# A minibinder against a bacterial NADPH-dependent FMN reductase-like protein

The surface this binder covers is made mostly of loops, with a little helix at its edges, and it mixes arginines and acidic residues with leucines and a tyrosine. It belongs to a bacterial NADPH-dependent FMN reductase-like domain-containing protein. Every structure and effect on binding described here is a model's prediction, plausible but unmeasured.

Target: MKTLGILGSLRKDSLNRKLLNAVVKLAPEGMEVEIYDRLGKFPIFNDDLTHNPPEVVKEFKQKVRGVDALLFVSPEYNYSIPGGLKNAIDWGSRPPRDNCFDGKPAAIMGVAGRLGGTMRMQYHLRQVMVTLNMYPINKELFVREGALKFDAAGTLRDEPTRKAVEEELAALKVWTEKLSKQ

Starting binder: GNFPPAPGISEEERLRIYLEWYLQMAGRVADAEARGADDFEAQEDRREYREARAMFFEYARYLRSR

Predicted complex (target, then binder):
């Protein structure tokens, strides 16, 4: 099963990039996670352009349609979804008959330097997913105090966090399989 | 204040981790400023810099106050 891992952070060395790299390595047998990290290439959303969007947007929508499930790995900016991620969601959802997220199983995770673990971002994104007709898993994963969870090479070392990632991915796999039988 | 124990990590090591994170982000912001960058990546670096700086100084204060 193919999963697109959408990175909500634009910076190459971000904690959430490190978390998504760990996800790729921790994915269970039968699950393949591809990283999507080109959100910084999107122009600011303009609904006047959605019927002939920029090539980067067309490519993104094709990648989303081509996978069985979506995984969002994102920081929390201003208690909410990062502007770049929300911008890409706006592009992908338009025009209404061409919403690339429609019917997609999903999971969300995030790592923060503080104790919130991106919790508010995740609940905001779940609200957005309602209008996009997406099917996120109920299982939550908030990685707190992220500076302590990775080594100098960027490897996820914290065993409880590694286990939580594995459980989140297993839940997404089971959910995606269940929904594919409908 | 809000510094739950970090099993397997000494207070001294935890302080060093926060310091290294802060210094790394300070370097990234300085590089962005030298290039005159104000794109999304530069804005993200500035935001993470503020977070890393806050974590370091808040933890240092916590250690002094106990």
């Amino acid at each position: 099963m193919k999963t697109l891992g959408i990175l909500g952070s634009l910076r190459k060395d971000s904690l959430n990039r490190k978390l998504l790299n760990a996800v790729v390595k921790l994915a269970p047998e039968g699950m393949e996670v591809e990283i999507y990290d080109r959100l910084g290439k999107f122009p600011i959303f303009n609904d006047d352009l959605t019927h002939n969007p920029p090539e980067v947007v067309k490519e993104f929508k094709q990648k989303v349609r081509g996978v069985d499930a979506l995984l969002f790995v994102s920081p929390e900016y201003n208690y909410s979804i990062p502007g770049g991620l929300k911008n890409a969601i706006d592009w992908g959802s338009r025009p209404p008959r061409d919403n690339c997220f429609d019917g997609k199983p999903a999971a969300i995770m995030g790592v923060a330097g503080r104790l919130g673990g991106t919790m508010r971002m995740q609940y905001h994104l779940r609200q957005v997913m309602v209008t996009l007709n997406m099917y996120p898993i109920n299982k939550e994963l908030f990685v707190r105090e992220g500076a302590l969870k990775f080594d100098a090479a960027g490897t996820l070392r914290d065993e409880p966090t590694r286990k939580a990632v594995e459980e989140e991915l297993a839940a997404l796999k089971v959910w995606t399989e269940k929904l594919s039988k409908q | 204040g809000n510094f739950p124990p970090a099993p397997g990590i000494s207070e001294e090591e935890r302080l060093r981790i926060y310091l290294e994170w802060y210094l790394q982000m300070a370097g990234r912001v300085a590089d962005a400023e030298a290039r005159g960058a104000d794109d999304f990546e530069a804005q993200e670096d500035r935001r993470e810099y503020r977070e890393a700086r806050a974590m370091f100084f808040e933890y240092a204060r916590y250690l002094r106050s106990r």

The binder has 66 residues, arranged as an N-terminal loop and two helices, and at the outset the model cannot place it reliably on the target. Edits always refer to binder residues. Each variant is made from, and compared with, the best design so far, which I call the parent.

## The binder's two helices

E48D is predicted to be roughly binding-neutral. It shortens an acidic side chain on the second helix by one methylene. The binder has no dependable placement with either residue, so there are no contacts to compare, and the starting design remains the parent.

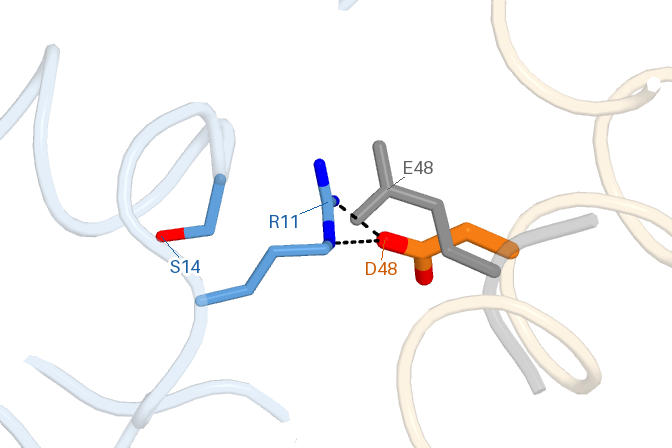
E48D near target R11 and S14, with the old side chain gray, the new one orange and target residues blue. The close-ups each come from a single predicted structure, whose polar contacts are dashed; the description keeps to bonds found in a majority of the models.

For R14L, the predicted call is reduced binding. A long cation on the first helix becomes a branched hydrocarbon, but with the docking still unresolved, I cannot tie the loss to any contact.

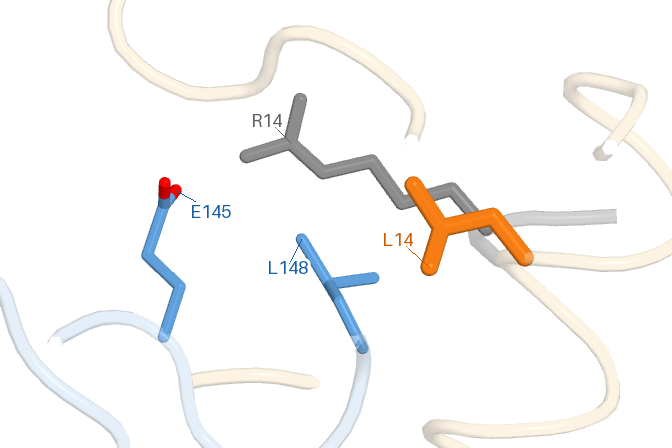
R14L with target E145 and L148.

The predicted consequence of R47Y together with E48D is strengthened binding, and the binder now settles into a defined position. On the second helix, Y47 lies against target Y77 and N78 and hydrogen-bonds to N78, while D48 forms a salt bridge with target R11. Tyrosine suits such a spot, offering both a flat ring and a polar tip. Since E48D did little alone, I infer that the tyrosine matters, though it may need the aspartate beside it. This variant becomes the parent.

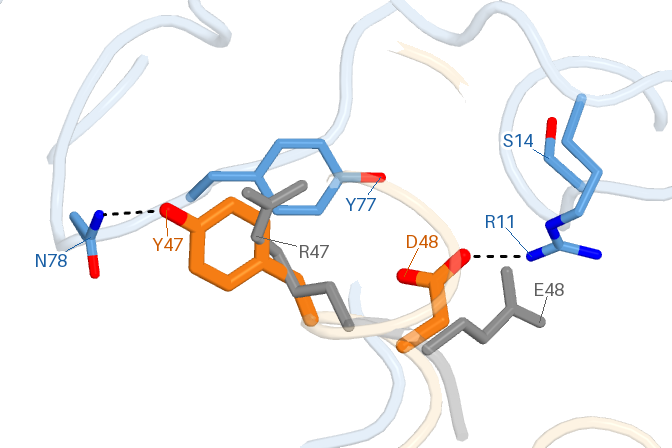
R47Y and E48D among target R11, S14, Y77 and N78.

## Around the target's G113 and R114

The combination of R14K, M25A and M55R is a predicted loss for binding. In the parent's first helix, R14 pairs with target E145 and rests on target L148, and M25 leans on target R11. On the second helix, M55 covers target G113 and R114. The variant no longer docks convincingly. Shorter reach at 14, lost packing at 25 or a positive charge facing target R114 could each be responsible.

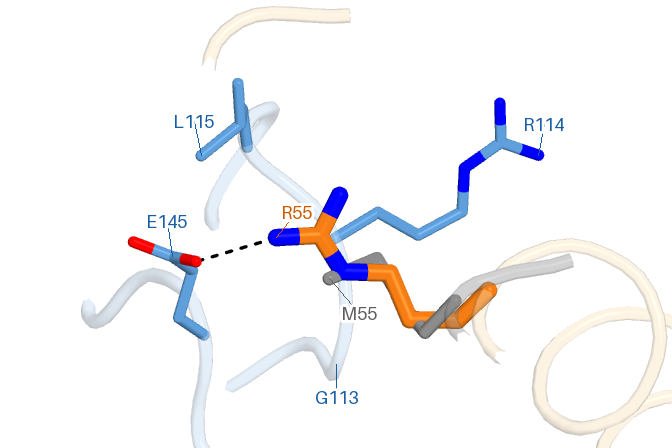
M55R beside target G113, R114, L115 and E145.

With E41H and E51Q, the model calls for greatly reduced binding. Both remove acids from the second helix, where E41 only grazes target L10 and R11, but E51 accepts a hydrogen bond from the backbone of target G113 and lies against R114. Again the placement becomes unreliable. I suspect position 51, because a neutral amide is a weaker partner than a carboxylate for a backbone NH, but the edits are not separated.

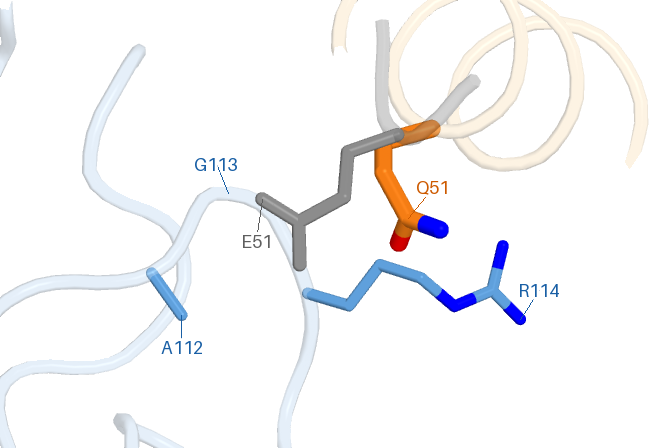
E51Q next to target A112, G113 and R114.

The expected consequence of M55V is much stronger binding. Methionine touches both target G113 and R114, whereas valine keeps only R114. Elsewhere, binder D48 gains packing and a hydrogen bond with target Y77. My reading is that a compact, uncharged side chain lets the helix seat better along its length. V55 is carried forward.

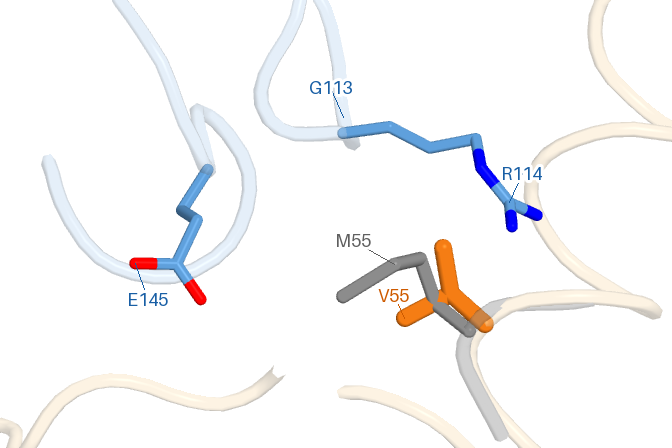
M55V with target G113, R114 and E145.

## The rim and the binder's N-terminal loop

F3N is a predicted loss for binding. In the N-terminal loop, the phenylalanine just brushes target E145, while the asparagine hydrogen-bonds to target T161. Binder W21 picks up target L15, but P4 leaves target L115. The loop appears to shift, and its new polar contact may not repay the packing it gives up.

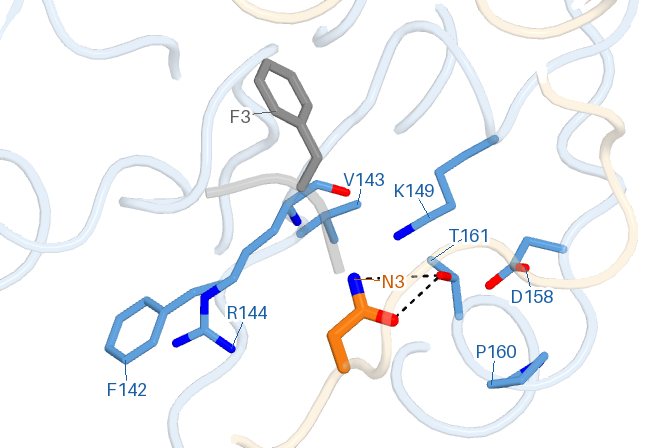
F3N, with the old binder laid onto the new pose, near target F142, R144, P160 and T161.

Taking Q24E, F40L and R50E together, the predicted call is enhanced binding. On the first helix, Q24 trades a hydrogen bond to target D13 for a close approach of like charges. On the second, F40 spans target L10, I44, G83, G84 and N87, whereas leucine retains just L10, and position 50 has no lasting contact either way. These contacts do not explain the gain. A more negative binder may suit the target's arginines, but no single edit can be credited. All three enter the parent.

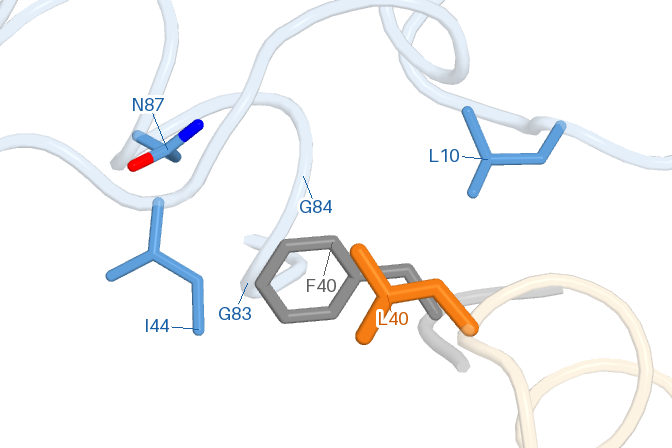
F40L with target L10, I44, G83, G84 and N87.

The modelled consequence of F3H with E51Y is severely weakened binding. F3 has only its glancing contact with target E145, whereas E51 sits against target G113 and R114 and hydrogen-bonds to their backbone. The variant loses its defined position. A bulky ring would be a poor substitute for that carboxylate, though the histidine may contribute too.

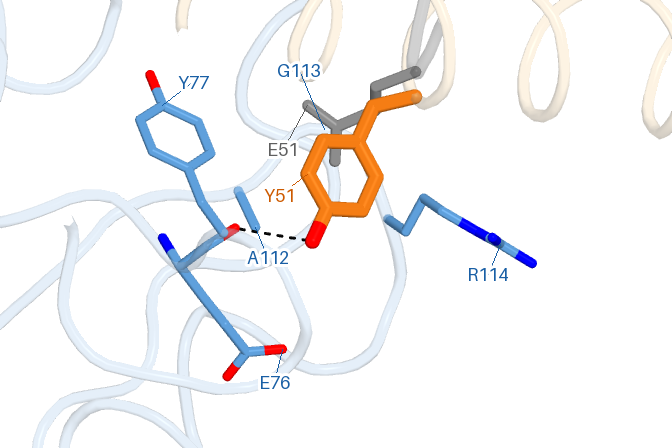
E51Y near target E76, Y77, A112, G113 and R114.

Y62W is about binding-neutral in the prediction. Neither aromatic residue, near the end of the second helix, keeps hold of the target, which probably explains the indifference. Binder D45 gains packing against target R11, without evident benefit, and the parent stands.

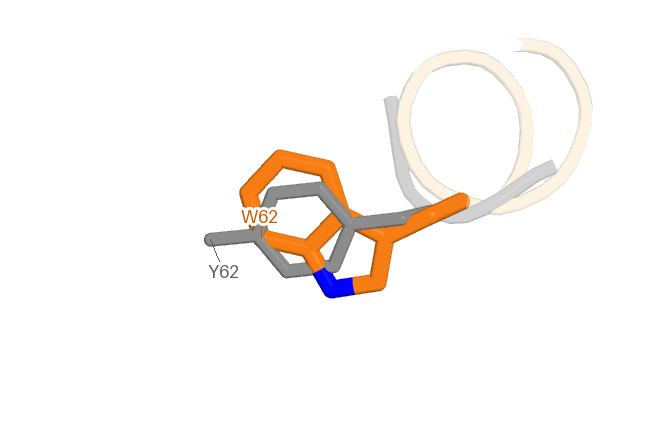
Y62W, with no target residue close enough to be drawn.

For P4K, R28M and E58D together, the call is essentially no change in predicted binding. The lysine touches target L115 as the proline does, and the shorter acid on the second helix keeps the salt bridge to target R114. On the first helix, R28 lies against target R11 despite their shared charge, while methionine rests on target D13 instead. The contacts are largely conserved, although opposing effects could be cancelling. None of these edits is kept.

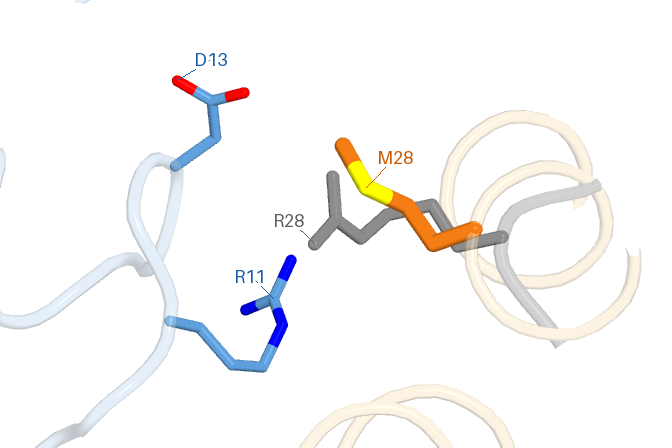
R28M with target R11 and D13.

The predicted consequence of P7E is weakened binding. The loop proline has no persistent target contact, whereas the glutamate reaches target P160, and binder G1 and N2 engage target E140, L141 and F142. Binder E24 moves away from target D13, but P4 comes off target L115, as it does with F3N. Proline restricts the backbone, so it may help hold the loop in a more useful place.

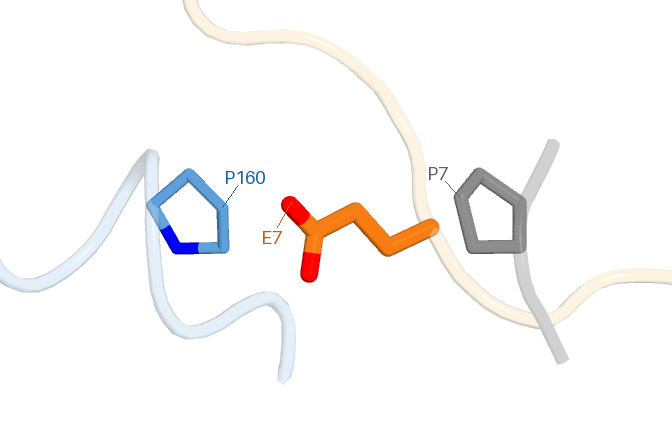
P7E beside target P160.

## Facing the target's R114 and R11

V55D is a large predicted loss for binding. Valine by now only skims target G113 and R114, while aspartate packs against both and hydrogen-bonds to the R114 backbone. Other contacts appear, including a hydrogen bond from binder Y18 to target E145. However, binder P4, I9 and W21 lose their packing on target L115, L148 and G113, respectively. I infer that accommodating a charge here pulls the binder off its nonpolar contacts.

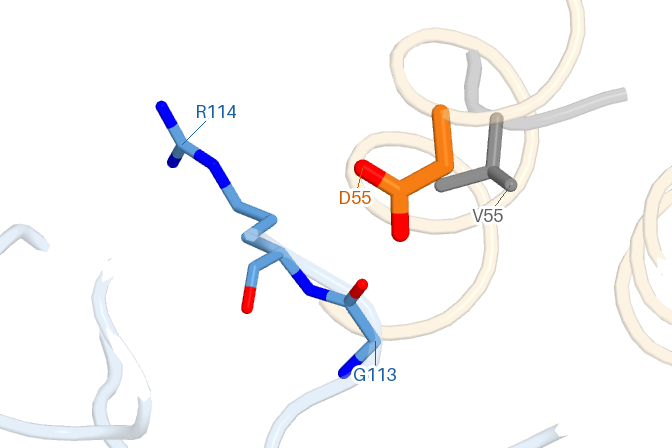
V55D against target G113 and R114.

For M25L, the model's call is enhanced binding. Both side chains lie against target R11, and binder E44 actually loses a hydrogen bond to target S9 and its packing on R11, so the contacts offer no clear explanation. Leucine is less flexible and may cover the aliphatic stem of the arginine at lower entropic cost. L25 joins the parent.

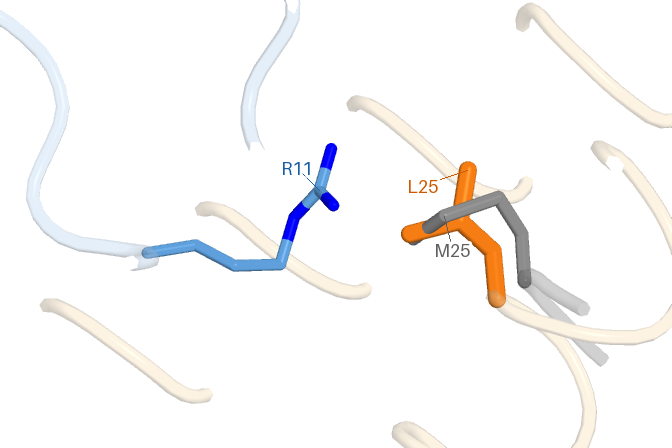
M25L against target R11.

The computed consequence of D45Y is roughly preserved binding. This second-helix aspartate forms a salt bridge with target R11, which tyrosine exchanges for packing on R11 and a hydrogen bond to target D13. Binder L25 and R28 leave R11, R28 pairs with D13, and E44 regains target S9 and R11. It looks like an even trade, and the parent keeps D45.

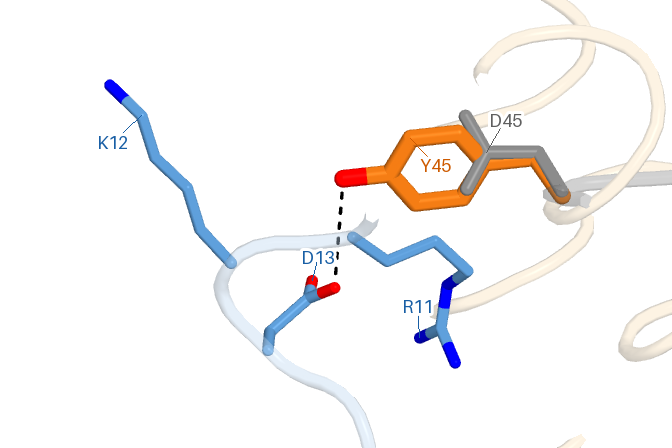
D45Y with target R11, K12 and D13.

## From the target's E145–L148 patch to G113

R14W is predicted to be a major loss for binding. Tryptophan still touches target L148 and hydrogen-bonds to target E145, but the salt bridge is gone. Further along the helix, binder L25 and R28 slip off target R11, and new polar contacts from Y18, R28 and E44 do not compensate. A neutral hydrogen bond seems a poor replacement for the charge pair.

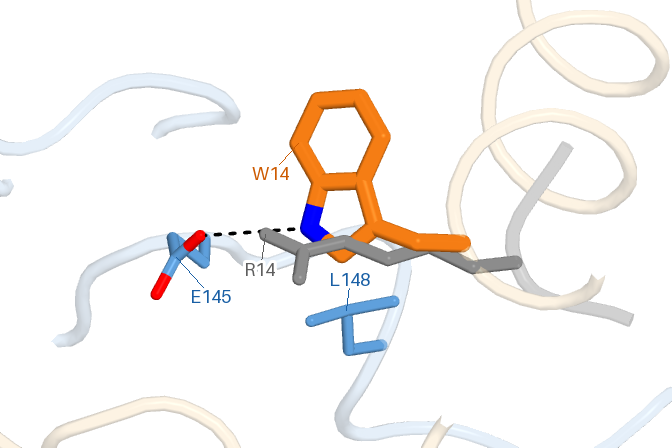
R14W with target E145 and L148.

With Y18F, L25I and L40A, the predicted call is sharply reduced binding. On the first helix, phenylalanine keeps the tyrosine's packing on target A147 and L148, but isoleucine loses the leucine's hold on target R11, as does neighbouring R28. Position 40 goes from light contact with target L10 and G84 to L10 alone. Branching close to the backbone may suit position 25 poorly, but the missing hydroxyl at 18 or the smaller residue at 40 could also matter.

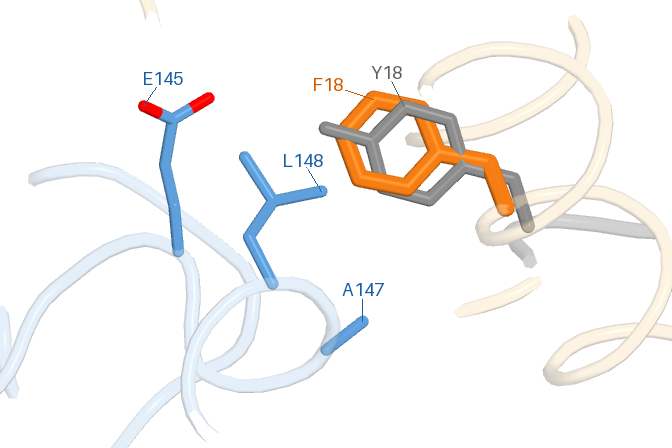
Y18F near target E145, A147 and L148.

The expected consequence of R14A with E51L is much weaker binding. Alanine still meets target L148 but cannot pair with target E145. Leucine lies against target R114 but cannot accept the backbone hydrogen bonds from G113 and R114. Binder P4 and R28 also lose packing, despite some new polar contacts elsewhere. Both edits remove a charged anchor, and I cannot apportion the damage.

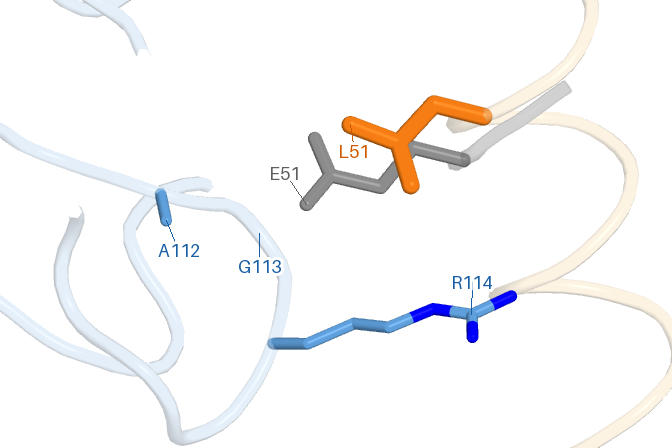
E51L with target A112, G113 and R114.

## The assembled interface

The best design is the M25L variant, which also carries Q24E, F40L, R47Y, E48D, R50E and M55V. It docks with confidence and is predicted to bind far better than the start.

Final binder: GNFPPAPGISEEERLRIYLEWYLELAGRVADAEARGADDLEAQEDRYDYEEARAVFFEYARYLRSR

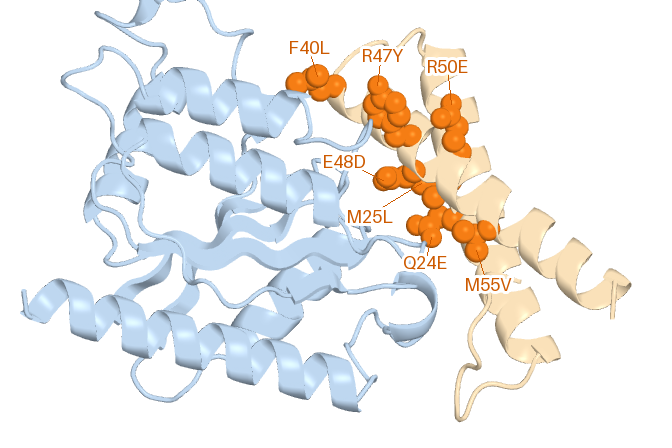
The whole final complex, with the target pale blue, the binder pale orange and side chains that differ from the start as orange spheres.

The predictions favor acids facing the target's two arginines. Binder E24, D45 and D48 pair with target R11, with L25 packed alongside, and binder E58 pairs with target R114. There is some latitude here, since tyrosine serves about as well at 45. Tyrosine at 47 fits target Y77 and N78, supported by D48.

The models also favor arginine at 14, opposite target E145, and glutamate at 51, against the backbone of target G113 and R114. Every variant replacing either fares worse, although 51 is only ever changed alongside another position. Nonpolar packing completes the interface, with binder I9, I17, Y18 and W21 over the target's A147–L148 patch and P4 on target L115.

Position 55 is predicted to do best with a small, uncharged residue such as valine. The edits to avoid are those that put a charge there, remove the charge at 14 or 51, or draw the N-terminal loop away from target L115, even when they bring new hydrogen bonds.